# Variants of a nanobody against an HTH hxlR-type protein

The target is an HTH hxlR-type domain-containing protein from Bacteroidales.

Target sequence: MDDTHYREAICPACGIIDRFGDKWSLRILFLLHQKGTLRFNELLRNTPNVSQKMLATALKKLEADKLVNRKLYPEIPPKVEYSLTSLGKSLMSPLDGIIQWALEHSDEILEHRQKTEKQKRV

Starting nanobody, numbered sequentially along the chain: QLQLVESGGGLVQAGGSLRLSCTASGSTLYMGWFRQGPGKEREFVASINTVGGEKYYVDSVKGRFTISRDNAKNTLYLQMNSLKSEDTAVYYCAATPPGSDDKFDHWGKGTRVTVSS

Computed backbone of the complex, before any changes:
């Protein structure tokens, strides 16, 4: 029995959630949801502090999981456009629920985090 | 102020080879080679995506020219083999910076390639 089968028994969705749940992937999903179709340089401009390599890696992962569609137009330079797939769009409603929870509880969470960090002595 | 500096042009006999180089002073998303022959408009030759490494060529150079990039040196290359007289041109390096309008809007001064029959 391999580790993949055991992990699926404990957390059936973790293999999927772990792939889109990172900072850059979530930001890309929200940008595409908000703005529709964007090119690589537009995503780069709208994602502060991301490197070209980090953005490209995140987009490849989202495309591989059928959340983002990539269209290549043979122009000079090539025009590459990204958009949410139907599956990607269907993910945005659940994600909005998580965002609303975070906004509702952010003051409580941030205050406790600050107290924990300030109480660290050694 | 992205700057591009080409080198490697010269005179070569038909059937011969040359390698062009282009050093960029800053980050690029796309880099490419264009050429302008005597009495002709500037035309696309080849391009490369800096991160993904995807390469594109005009049909007339496929199989003869190879575009490549050394990321550590921020240098673009064009290996030109089996040269023909119609390849005679001034060759220009061009680039698209990250976060720009996705156009080749930065250009070198060019390097001359002459292919003698």

All structures and binding outcomes here are computational predictions, not experimental observations.

## Methionine in place of Gly99

With methionine in place of the binder's Gly99, predicted binding is far worse than that of the starting design, the initial running best. The glycine backbone hydrogen-bonds to target Asn41 and Arg45. The variant cannot be placed reliably on the target, so crowding by the new side chain is only a possible explanation.

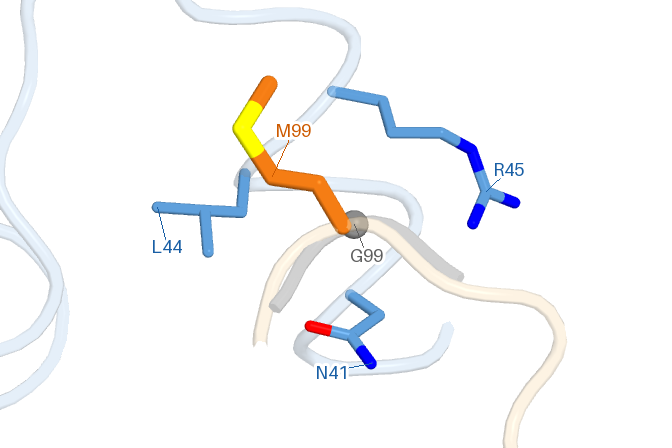
Methionine (orange) in place of Gly99 (gray), with target Asn41, Leu44 and Arg45 in blue. Throughout, dashed lines are the polar contacts of just the one model drawn; the discussion ignores those that don't recur across predictions.

## Serine in place of Gly99

Consider serine in place of Gly99, which is predicted to worsen binding. Again no dependable bound structure emerges. Since even a small side chain is costly, the bonds to target Asn41 and Arg45 may rely on a backbone shape that glycine adopts most easily.

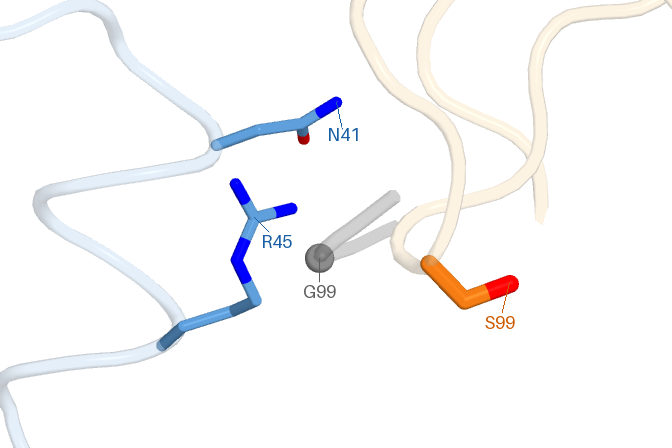
Serine in place of Gly99, with target Asn41 and Arg45.

## Glutamate in place of Pro98

The variant with glutamate in place of Pro98 is expected to bind less well than the running best. Proline rests against target Gln52, while the glutamate's contacts are uncertain. A long, charged side chain may suit this spot poorly.

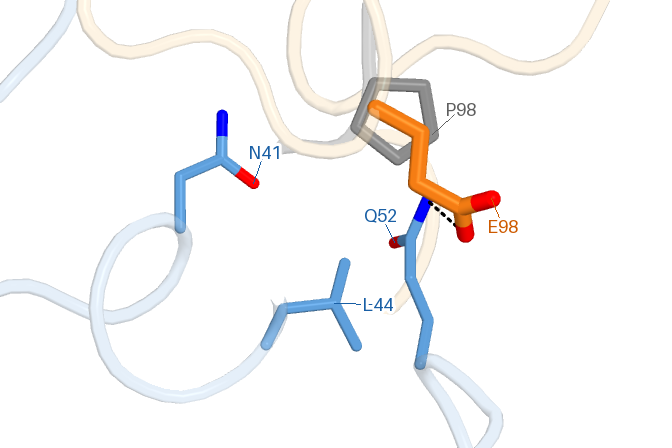
Glutamate in place of Pro98, with target Asn41, Leu44 and Gln52.

## Leucine in place of Lys103

Against the target, the variant with leucine in place of Lys103 is predicted to perform far worse than the running best. Lysine only grazes target Pro77, and the variant has no trustworthy placement, so the contacts do not explain the loss.

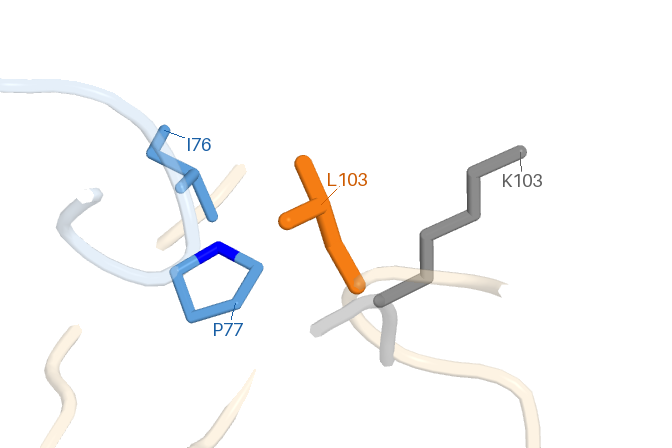
Leucine in place of Lys103, overlaid on the earlier design's pose, with target Ile76 and Pro77.

## Alanine in place of Pro98

With alanine in place of Pro98, modelled binding is better than that of the running best, and the change is carried forward. Proline's packing against target Gln52 gives way to light contact with Asn41, Leu44 and Gln52, and binder Tyr30 loses its hydrogen bond to the backbone of target Pro78. These contacts do not account for the gain; perhaps a small, neutral residue lets the loop settle more comfortably.

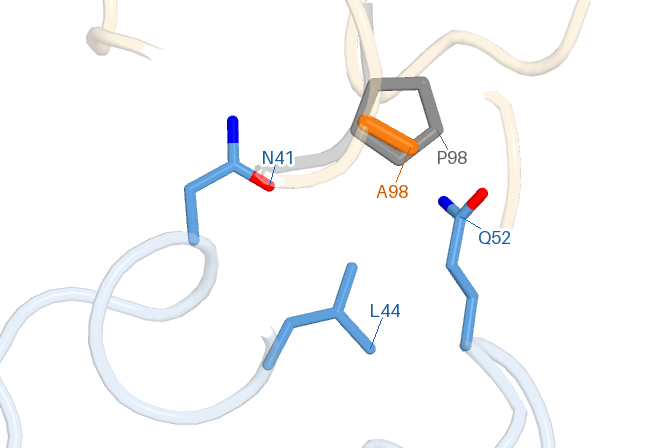
Alanine in place of Pro98, with target Asn41, Leu44 and Gln52.

## Valine in place of Thr96

Consider valine in place of Thr96, which improves predicted binding and joins the running best. Threonine only brushes target Asn41 and Pro77, whereas valine sits against Pro77. The two are similar in shape, so exchanging a hydroxyl for a methyl probably gives the nonpolar proline ring a better partner.

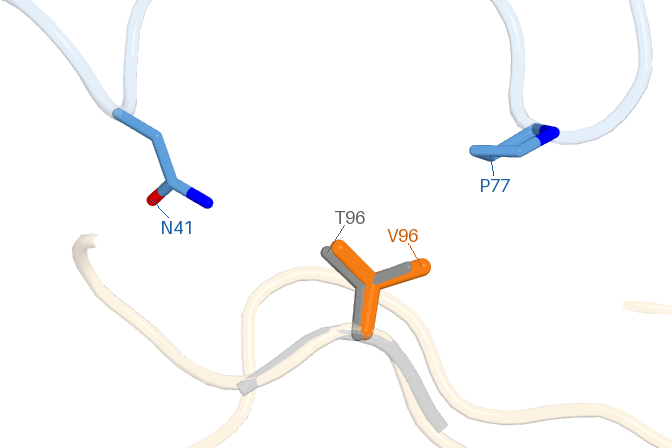
Valine in place of Thr96, with target Asn41 and Pro77.

## Leucine in place of Gly99

The variant with leucine in place of Gly99 is computed to bind far worse than the running best. Leucine keeps the backbone bond to target Asn41 and lies against Leu44 and Arg45, but loses the bond to Arg45. Binder Leu29 and Ser100 also lose interactions with target Asn41, as does Ala98 with target Gln52. The added bulk appears to unsettle its neighbours.

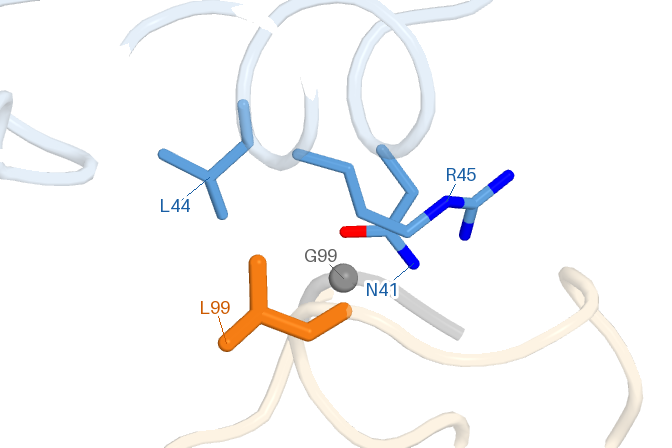
Leucine in place of Gly99, with target Asn41, Leu44 and Arg45.

## Tyrosine in place of Asp102

The variant with tyrosine in place of Asp102 performs far worse than the running best in the predictions. Aspartate forms a salt bridge with target Arg39 and a hydrogen bond to Asn41. How the variant sits is unclear, but neutral tyrosine cannot supply that charge pairing, which probably contributes.

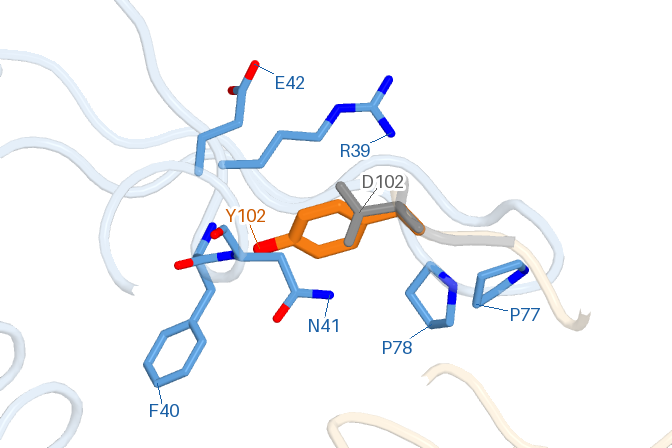
Tyrosine in place of Asp102, overlaid on the earlier design's pose, with target Arg39, Asn41, Pro77 and their neighbours.

## Methionine in place of Phe104

With methionine in place of Phe104, predicted binding falls far below that of the running best. Phenylalanine covers target Ile76 and Pro77, while methionine reaches only Pro77. Elsewhere, binder Ala98 loses its packing with target Gln52, and binder Val51 gains contact with target Phe40 and Ala56. A flexible chain seems a poor substitute for a broad ring on this target loop.

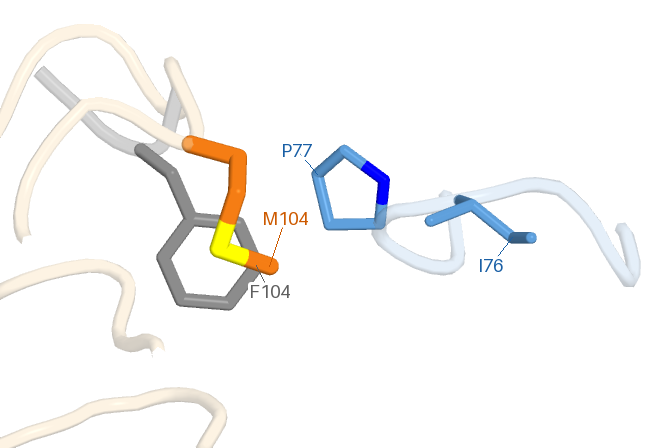
Methionine in place of Phe104, with target Ile76 and Pro77.

## Phenylalanine in place of Gly52

Consider phenylalanine in place of the binder's Gly52, which is predicted to improve binding and is kept alongside Val96 and Ala98. Glycine has no lasting contact, whereas the ring nestles against target Phe40, Ala56 and Lys60. Binder Val51 also gains packing with target Phe40, and binder Tyr56 with target Leu72. The ring likely covers unused nonpolar surface, possibly including the lysine's hydrocarbon stem.

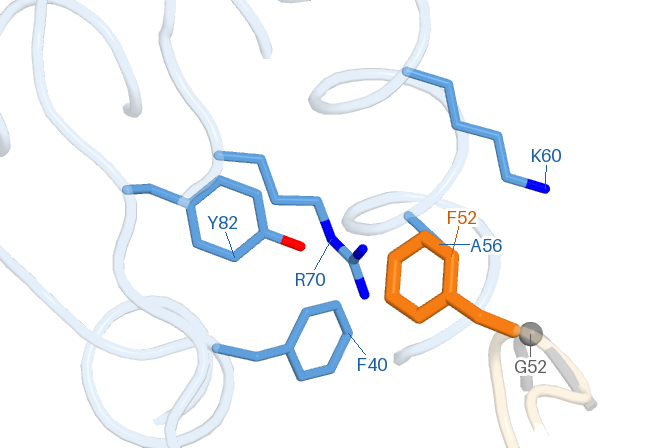
Phenylalanine in place of Gly52, with target Phe40, Ala56, Lys60, Arg70 and Tyr82.

## Valine in place of Tyr30

The variant with valine in place of Tyr30 is expected to bind worse than the running best. Tyrosine lies across target Pro77 and Pro78, while valine scarcely reaches Pro77. Aromatic faces pair well with proline rings, and valine is probably too short to substitute.

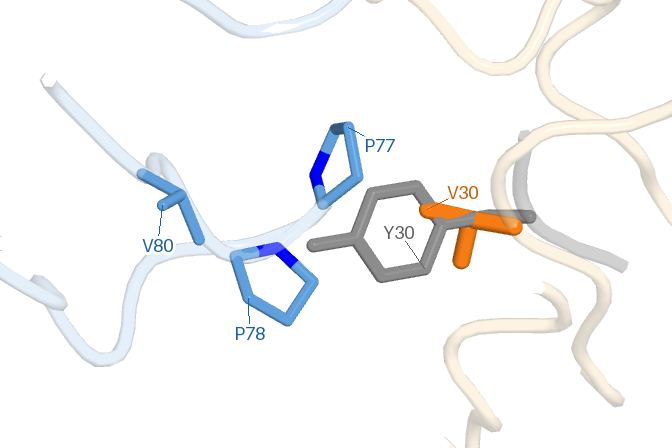
Valine in place of Tyr30, with target Pro77, Pro78 and Val80.

## Glycine in place of Asp102

Against the target, the variant with glycine in place of Asp102 is modelled as performing worse than the running best. The packing and salt bridge with target Arg39 disappear, as does the hydrogen bond to Asn41, leaving only a faint contact with Pro77. This suggests that the carboxylate itself matters.

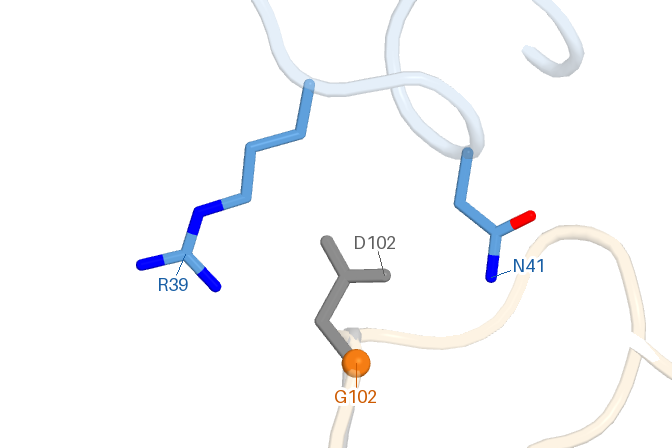
Glycine in place of Asp102, with target Arg39 and Asn41.

## Alanine in place of Ser100

With alanine in place of Ser100, predicted binding is on par with that of the running best, which keeps serine. Both residues hydrogen-bond to target Asn41 and Arg45 through the backbone, so the serine hydroxyl appears dispensable.

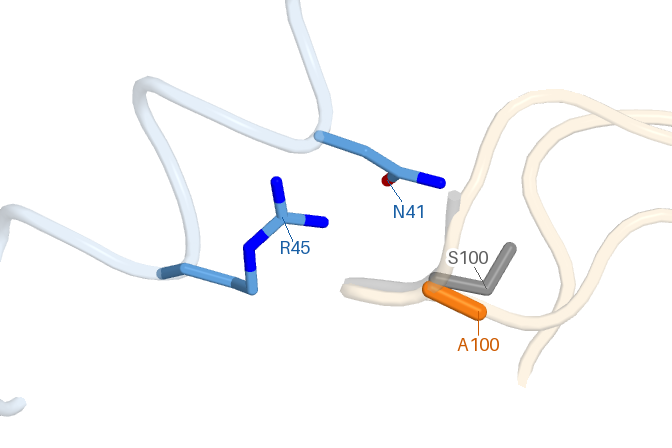
Alanine in place of Ser100, with target Asn41 and Arg45.

## Proline in place of Asp102

Consider proline in place of Asp102, which greatly worsens computed binding. Proline still leans on target Arg39 but forms neither the salt bridge nor the hydrogen bond to Asn41. Binder Ser100 also loses its backbone bond to target Arg45, suggesting that proline distorts the loop as well as removing the charge.

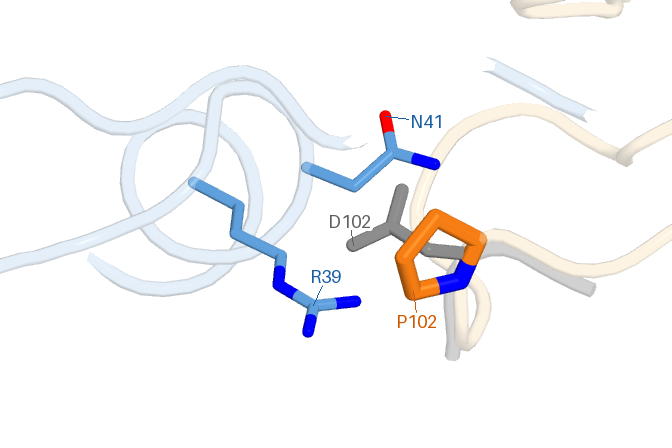
Proline in place of Asp102, with target Arg39 and Asn41.

## Tyrosine in place of Phe104

The variant with tyrosine in place of Phe104 is predicted to bind about as well as the running best, and phenylalanine stays. Either ring spans target Ile76 and Pro77. Set beside the methionine variant, this points to the aromatic ring as the useful feature.

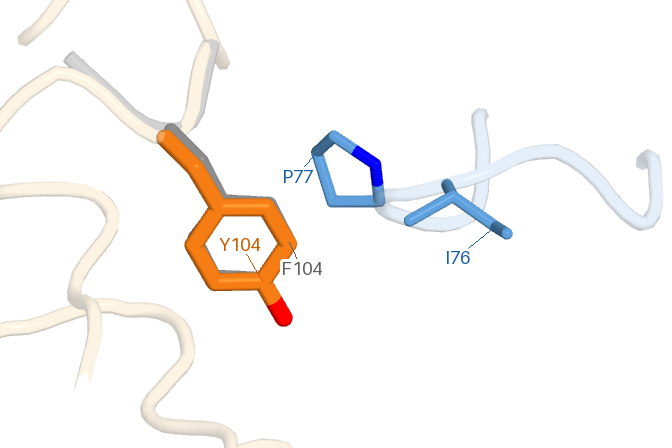
Tyrosine in place of Phe104, with target Ile76 and Pro77.

## Tryptophan in place of Phe52

The variant with tryptophan in place of the binder's Phe52 is expected to perform worse than the running best. Tryptophan retains contact with target Phe40, Ala56 and Lys60 and adds Tyr82, so the contacts alone do not explain the decline. The larger ring may fit less comfortably.

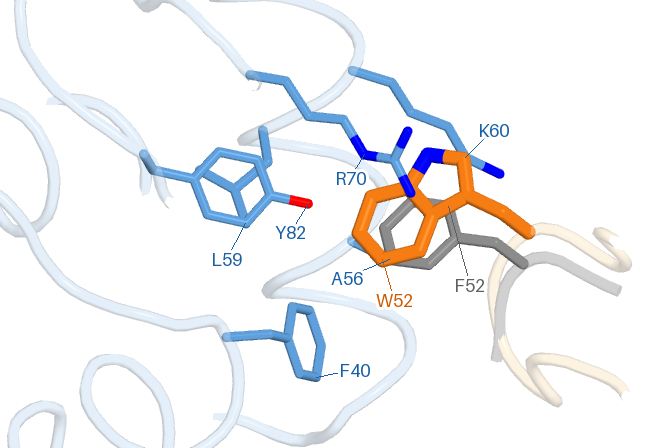
Tryptophan in place of Phe52, with target Phe40, Ala56, Leu59, Lys60, Arg70 and Tyr82.

## The resulting design

The best design overall carries phenylalanine in place of Gly52, valine in place of Thr96 and alanine in place of Pro98. Its predicted binding is far better than that of the starting design, and its interface is modelled with confidence.

Final sequence: QLQLVESGGGLVQAGGSLRLSCTASGSTLYMGWFRQGPGKEREFVASINTVFGEKYYVDSVKGRFTISRDNAKNTLYLQMNSLKSEDTAVYYCAAVPAGSDDKFDHWGKGTRVTVSS

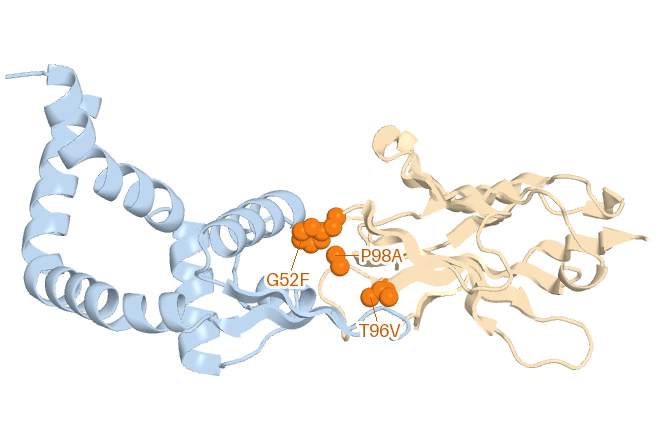
The whole final complex, with the target in pale blue, the binder in pale orange and the side chains that differ from the start as orange spheres.

## What the predictions favor

At the target's helical patch of Phe40, Ala56 and Lys60, the predictions favor phenylalanine at binder position 52 over glycine or tryptophan. Along the target loop from Ile76 to Pro78, they favor nonpolar cover from the binder: tyrosine at 30, valine at 96, and phenylalanine or tyrosine at 104.

Around target Arg39, Asn41 and Arg45, they favor aspartate at binder position 102 and backbone hydrogen bonds from Pro97, Gly99 and Ser100. Alanine is the best residue tried at 98, and it serves as well as serine at 100.

Other binder contacts remain untested, including the salt bridge from Glu54 to target Arg70 and the packing of Leu29, Phe34, Phe44, Val51 and Tyr56.

In the binder, the predictions argue against adding a side chain at 99, removing the charge at 102, giving up the ring at 30 or 104, and placing glutamate at 98 or leucine at 103. Extra contact alone is a poor guide: leucine at 99 and tryptophan at 52 each reach more of the target, yet both lower predicted binding.